# Side-chain swaps in a nanobody against MOB-like protein phocein

The target is MOB-like protein phocein: MDSTLAVQQYIQQNIRADCSNIDKILEPPEGQDEGVWKYEHLRQFCLELNGLAVKLQSECHPDTCTQMTATEQWIFLCAAHKTPKECPAIDYTRHTLDGAACLLNSNKYFPSRVSIKGSSVAKLGSVCRRIYRIFSHAYFHHRQIFDEYENETFLCHRFTKFVMKYNLMSKDNLIVPILEEEVQNSVSGESEA

The starting nanobody, numbered sequentially along the chain: QVQLVESGGGLVQAGGSLRLSCAASGRTSDIYQMGWFRQAPGKERESVAAIRWISGITHYADSVKGRFTISRDNSKNTVYLQMNSLKPEDTAVYYCAASDAVGPLSSPLYVYWGQGTQVTVSS

Here is the predicted structure of the unmutated complex.
Amino acid sequence: MDSTLAVQQYIQQNIRADCSNIDKILEPPEGQDEGVWKYEHLRQFCLELNGLAVKLQSECHPDTCTQMTATEQWIFLCAAHKTPKECPAIDYTRHTLDGAACLLNSNKYFPSRVSIKGSSVAKLGSVCRRIYRIFSHAYFHHRQIFDEYENETFLCHRFTKFVMKYNLMSKDNLIVPILEEEVQNSVSGESEA
Amino acid sequence: QVQLVESGGGLVQAGGSLRLSCAASGRTSDIYQMGWFRQAPGKERESVAAIRWISGITHYADSVKGRFTISRDNSKNTVYLQMNSLKPEDTAVYYCAASDAVGPLSSPLYVYWGQGTQVTVSS
Repeated sequence: MDSTLAVQQYIQQNIRADCSNIDKILEPPEGQDEGVWKYEHLRQFCLELNGLAVKLQSECHPDTCTQMTATEQWIFLCAAHKTPKECPAIDYTRHTLDGAACLLNSNKYFPSRVSIKGSSVAKLGSVCRRIYRIFSHAYFHHRQIFDEYENETFLCHRFTKFVMKYNLMSKDNLIVPILEEEVQNSVSGESEA
Repeated sequence: QVQLVESGGGLVQAGGSLRLSCAASGRTSDIYQMGWFRQAPGKERESVAAIRWISGITHYADSVKGRFTISRDNSKNTVYLQMNSLKPEDTAVYYCAASDAVGPLSSPLYVYWGQGTQVTVSS
């Protein structure tokens, strides 16, 4: 597939057809460059995560959700500043999505529609870890919003399968139990002392 | 993107001391917390100590409190584990780990891992 616009439209068409058919959505067409495929899926995840961010605004306020956390014990620091900063969760969410969009639109890191450099692959993993925290925060602190959005979109489910398929995140770091039979043997570290 | 290299392991008699070092290189601006883990043969890997990179706040496992001290040198991108009053049960491979989040002693959120260094405490 010779155009990122064509790949983007292909992915969006499969999502519109049946967002619950994750295996079909994640199956690249014959001859599809894997780097372009990963890139366009990640762009699509960022676009759909804006929808979750909008819904989170109804509950995730700076004065009550003063830190970005998943389980109460871990604090995620916002990288949108000169030094890492403890932003309120909704600000972290917006800064992270804006930063991901900026990076993914950069010709410096993604100059080719056919392939992606090895250093750009490492940046995809970092982007995935940072945006995953949006799912984690919603699941642990805004569960009703998370469940409602997930039931409509299967977004966290698809993201989790995506990062596992392409080894973009360690299974140990996927702390939302969205794929229970596939995730249940993962992580001893969730029990914190 | 981040590489962690441990050093300082070895053989020591019970009651002795060792100092482990872990040098970070690469994109070290992503490191907000570092920790030490250990794994004895046939056992699960367990957390030993952690330090928040900017604030210097430390945490220790109960089994090593008072005997081990974690510290850092930000100018060298290096974390240390001073191990005193060593016991045979401290025998393990010690791993350095780093995270782009801050939190309690043990967590699934450590992203970068070193290759490990062997510590053997003879009785």

Every structure and binding effect here, however believable, is computed rather than measured.

## CDR3 and the target's I75 and N173 regions

The first candidate swaps P to W at position 108, in the nanobody's CDR3, and predicted binding is weaker. The proline only grazes target residues D172, N173, I175 and E192, and with tryptophan there is no reliable pose to inspect. A large, rigid ring may be hard to accommodate here. The starting design remains the parent sequence.

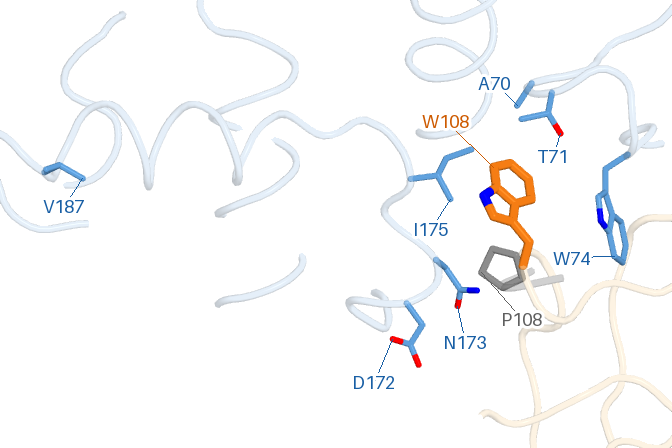
P to W at position 108 near target D172, N173 and I175, with the old side chain gray, the new one orange and target residues blue. Each close-up shows one of several predicted models, with close polar atoms joined by dashes; the discussion ignores those that don't recur across predictions.

Next come D to Y at position 30, in CDR1, and V to I at position 102, in CDR3. Computed binding goes down sharply. In the parent sequence, D30 lies at the fringe of target R130, while V102 rests against target I75 and shares a backbone hydrogen bond with it. The candidate cannot be placed with confidence, so neither swap can be singled out, and both are dropped.

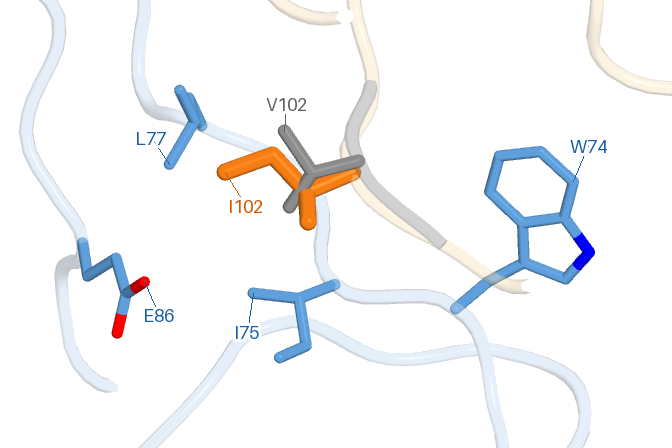
V to I at position 102, with target W74, I75, L77 and E86.

With P to R at position 108, predicted binding is stronger. Where proline made only glancing contact, arginine hydrogen-bonds to the backbone of target D172 and leans on I175, and its own backbone bonds to N173. Arginine's flexible chain and polar tip probably suit this partly polar patch better than a tryptophan ring does. This becomes the parent sequence.

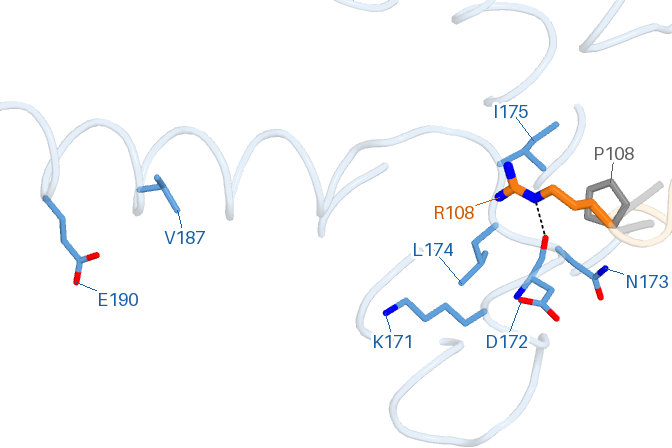
P to R at position 108, with target D172, N173 and I175.

Swapping V to Y at position 102 leaves computed binding about level. The backbone bond to target I75 survives, and the ring reaches target L77. Elsewhere, the nanobody's Q1 meets target A122, but its D100 loses a salt bridge to target R130. These gains and losses may cancel, and the parent sequence keeps its valine.

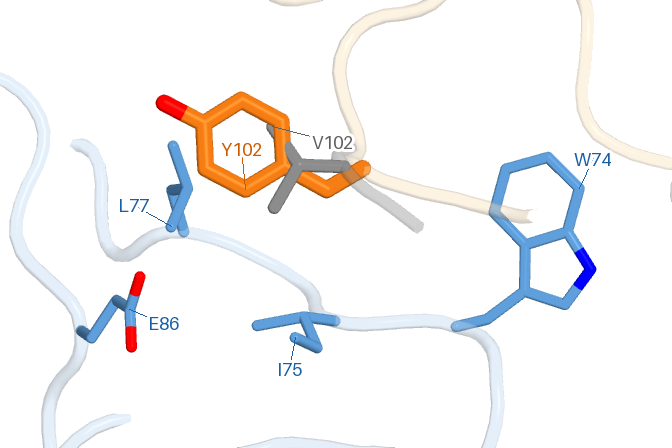
V to Y at position 102, with target I75 and L77.

A candidate with A to T at position 101 and R to A at position 108 is a much poorer predicted binder. A101 had been nestled against target W74 and F76, and R108 had engaged D172, N173 and I175. No trustworthy pose emerges. Crowding at 101 and loss of the arginine's reach are both plausible causes, and neither swap is kept.

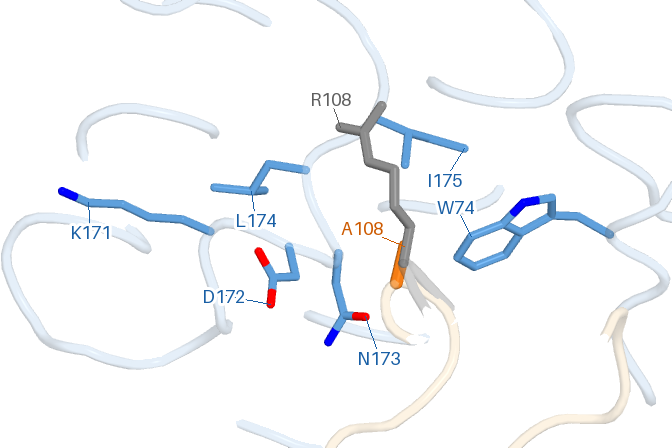
R to A at position 108, with target D172, N173 and I175.

## CDR3 around target W74 and F76

Pairing V to Y at position 102 with L to I at position 109 makes no real difference to predicted binding. Y102 retains the backbone bond and lies against target I75 and L77. At 109, leucine touched both W74 and F76 of the target, whereas isoleucine touches only W74. The pair appears to be tolerated, but the parent sequence stays as it is.

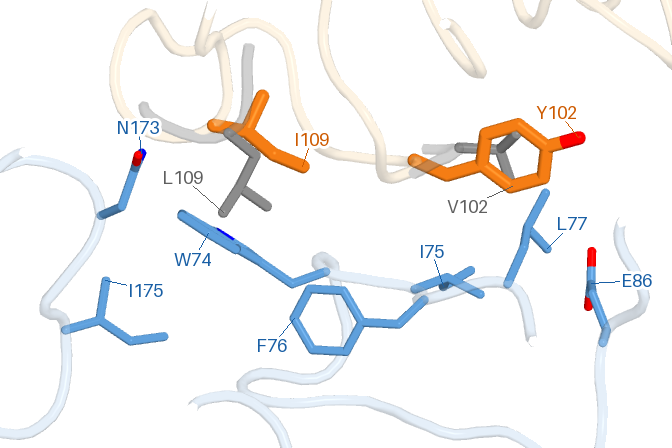
V to Y at position 102 and L to I at position 109, with target W74, I75, F76 and L77.

The next candidate combines V to Y at position 102 with S to D at position 106, and computed binding goes up. Y102 again adds target L77 to its backbone bond with I75. D106 has less contact with target W74 than serine did, and both the bridge from D100 to target R130 and the bond from R108 to the target D172 backbone disappear.

These contacts do not explain the gain. Since the tyrosine alone was neutral, the aspartate seems to make the difference, at least alongside Y102. Both enter the parent sequence.

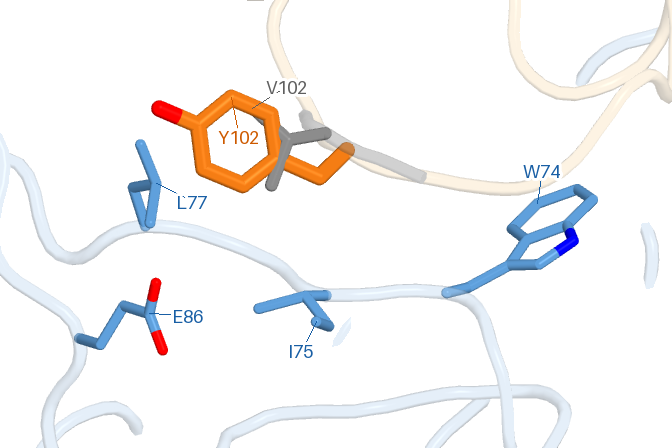
V to Y at position 102, with target W74, I75 and L77.

After A to V at position 101, predicted binding is far weaker. Alanine sits against target F76, and valine keeps that contact while also reaching R133, a salt-bridge partner of the nanobody's D100. The likely problem is a branched side chain in a space suited to a methyl group, which would also fit the earlier result with threonine. Alanine stays.

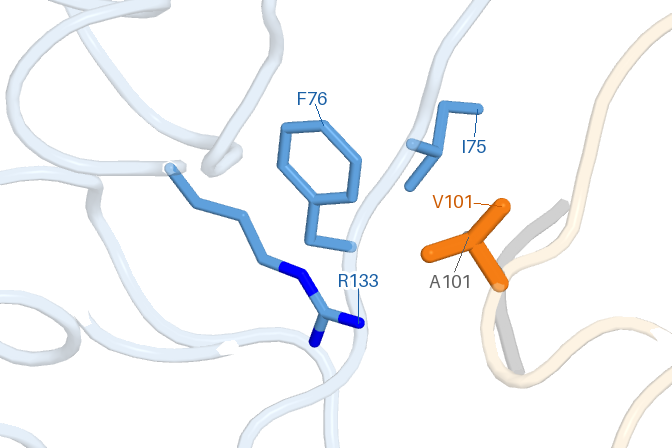
A to V at position 101, with target I75, F76 and R133.

R to Y at position 108 gives a far poorer predicted binder. The arginine lay along target W74 and D172, with a backbone hydrogen bond to N173, and the tyrosine version has no dependable pose. Taken with the tryptophan result, this suggests that the site disfavors aromatic rings. R108 is retained.

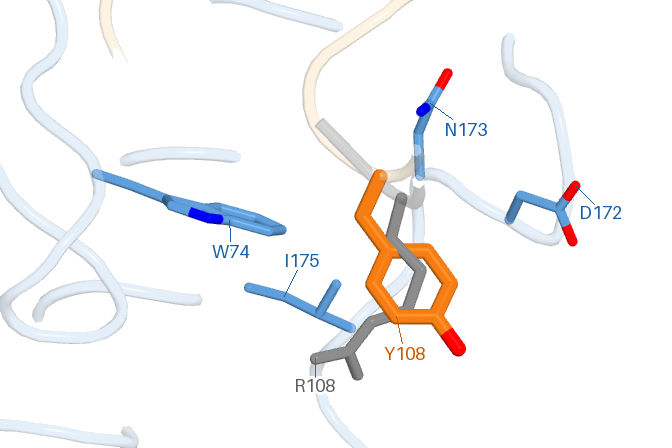
R to Y at position 108, with target W74, D172, N173 and I175.

When L to I at position 109 is made on its own, predicted binding is stronger. Both side chains touch target W74, so the contacts offer no clear reason. The same swap brought no gain next to Y102 when position 106 was still serine, so its value may depend on the surrounding loop. I109 joins the parent sequence.

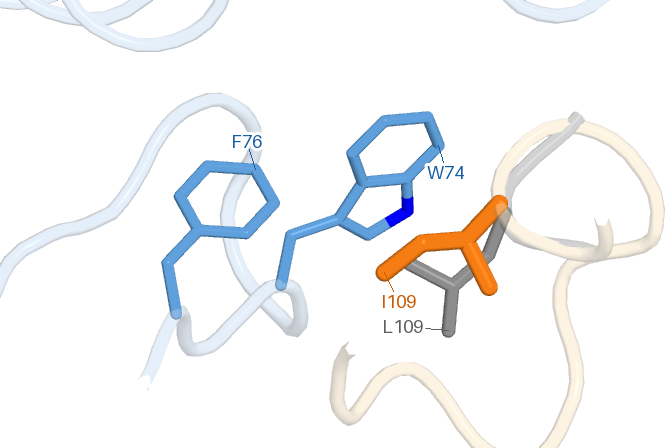
L to I at position 109, with target W74 and F76.

## The target's basic helix and neighboring loop

With D to E at position 100 and Y to N at position 102, computed binding goes down. E100 preserves the salt bridges to target R129 and R133 and lies closer against R129, while the nanobody's D30 gains a bridge to R130. N102 holds the backbone bond but gives up tyrosine's nonpolar contact with target I75 and L77. That loss could outweigh the added charge pairing, although the longer acid may also be at fault. Neither swap carries forward.

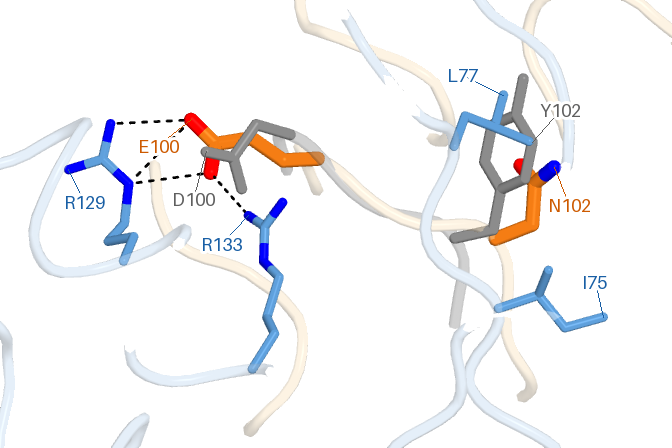
D to E at position 100 and Y to N at position 102, with target I75, L77, R129 and R133.

D to E at position 30, together with P to G at position 104, yields a better predicted binder. D30 only skims target R129, whereas the longer glutamate forms a salt bridge with it. P104 had just brushed target Q73, and glycine makes no lasting contact. R108 also settles against target D172. The new bridge is an appealing explanation, but glycine could equally help by letting CDR3 relax. The parent sequence takes both swaps.

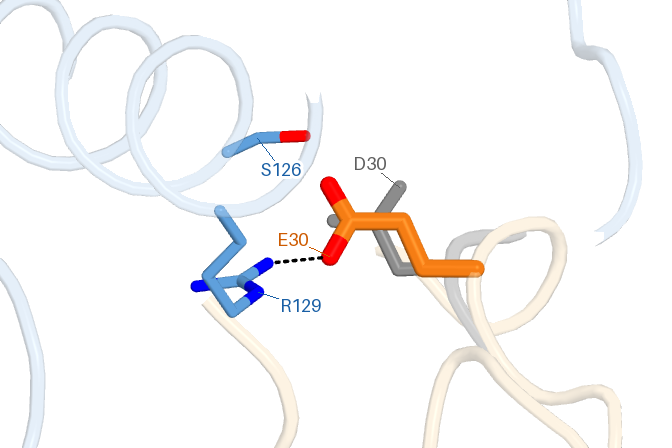
D to E at position 30, with target S126 and R129.

Changing Y to M at position 32, in CDR1, and D to I at position 106 makes predicted binding much weaker. Methionine keeps tyrosine's contacts with target L77 and P84. In this parent sequence, D106 rests against target W74 and hydrogen-bonds to it, but isoleucine cannot supply that side-chain bond and merely grazes Q73. The visible loss is at 106, though the swap at 32 may contribute. Both are discarded.

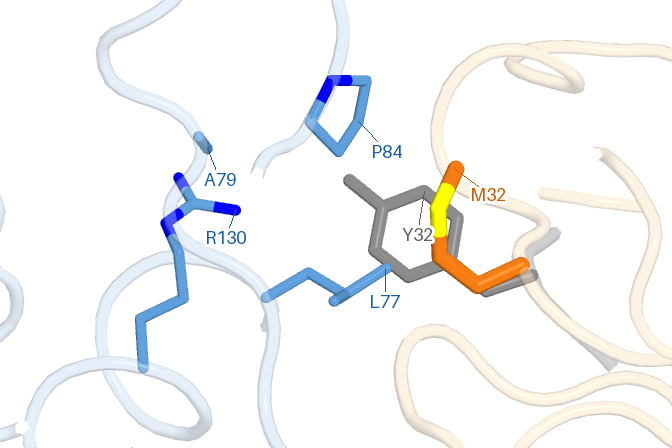
Y to M at position 32, with target L77, P84 and R130.

For R to D at position 27, in CDR1, and S to A at position 99, in CDR3, computed binding goes up. R27 sat at the edge of target K123, placing like charges near each other. D27 has no persistent target contact, and neither does serine or alanine at 99. Less repulsion from a basic surface is a reasonable guess, but an effect of A99 on loop shape cannot be excluded. This candidate is the new parent sequence.

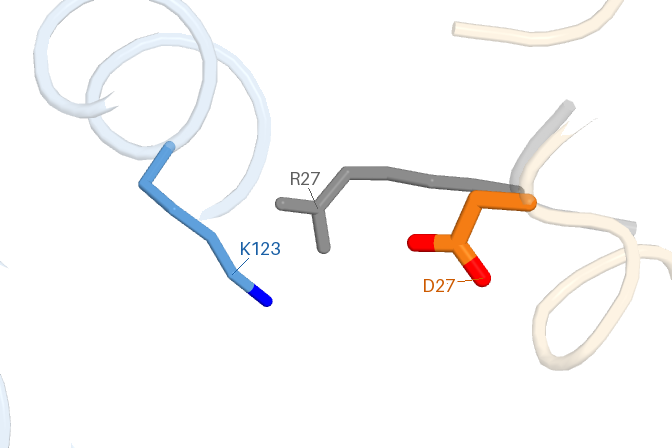
R to D at position 27, with target K123.

## Returning to target W74

I to F at position 109 sends computed binding down steeply. Phenylalanine extends isoleucine's contact with target W74 to F76 and I175, but the neighboring R108 loses touch with target D172. The ring may push the loop out of position, a reminder that touching more residues need not mean fitting better. Isoleucine stays.

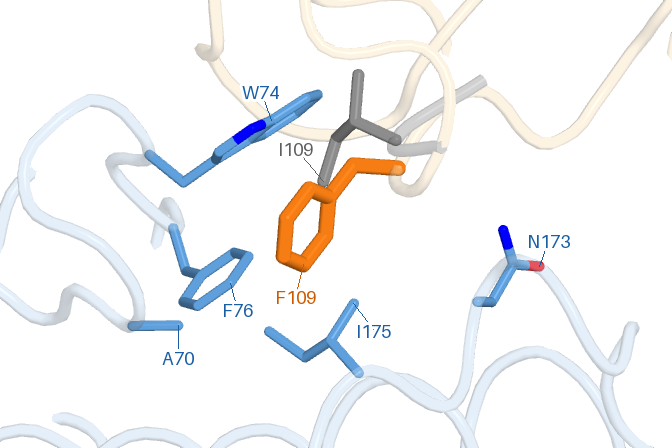
I to F at position 109, with target W74, F76 and I175.

A candidate carrying D to F at position 106 and I to Q at position 109 is a much poorer predicted binder. F106 lies against target Q73, giving up aspartate's contact and hydrogen bond with W74. Q109 touches target W74 and F76, and R108 regains its bond to the D172 backbone. Losing the polar contact at 106 and putting an amide against aromatic rings could each be costly. The parent sequence is unchanged.

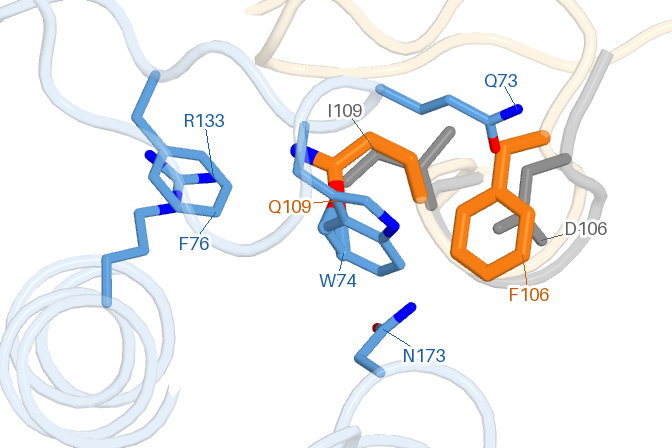
D to F at position 106 and I to Q at position 109, with target Q73, W74 and F76.

## What this target wants from a binder

The best design carries D27, E30, A99, Y102, G104, D106, R108 and I109. Its predicted binding is far stronger than that of the starting nanobody, and its interface is modelled with confidence.

Its sequence is: QVQLVESGGGLVQAGGSLRLSCAASGDTSEIYQMGWFRQAPGKERESVAAIRWISGITHYADSVKGRFTISRDNSKNTVYLQMNSLKPEDTAVYYCAAADAYGGLDSRIYVYWGQGTQVTVSS

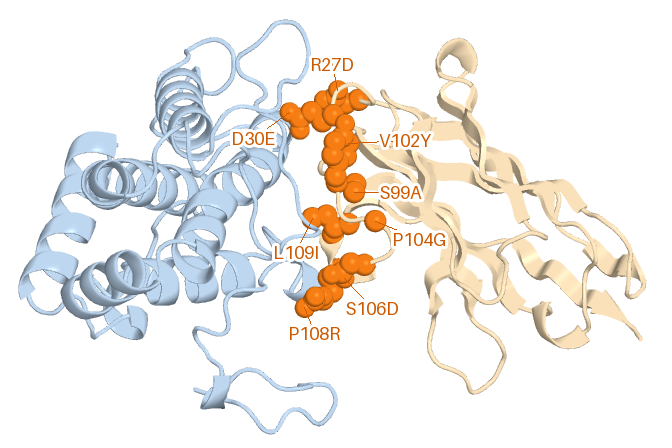
The final complex, with the target pale blue, the nanobody pale orange and side chains that differ from the start as orange spheres.

The predictions favor a CDR3 that fits closely along the target loop from W74 to L77. Binder position 101 does best with a small alanine against F76. Position 102 supplies a backbone hydrogen bond to I75, with valine or tyrosine providing nonpolar contact. Around W74, the preferred set is a hydrogen-bonding aspartate at 106, an aliphatic isoleucine at 109, and a flexible arginine at 108 that also engages target D172 and N173.

On the target's basic helix, the models favor acidic partners, chiefly binder D100 bridging R129 and R133. Binder V111 also rests against R129, while Y32 covers target L77 and P84 and hydrogen-bonds to R130. E30 and D27 suit this charge pattern, but each arrived with another swap, and neither is a steady contact in the final model.

The predictions argue against branching at binder position 101 and aromatic rings at 108 or 109. With less certainty, because they appear only in paired swaps, hydrophobic residues at 106 and asparagine at 102 are also best avoided.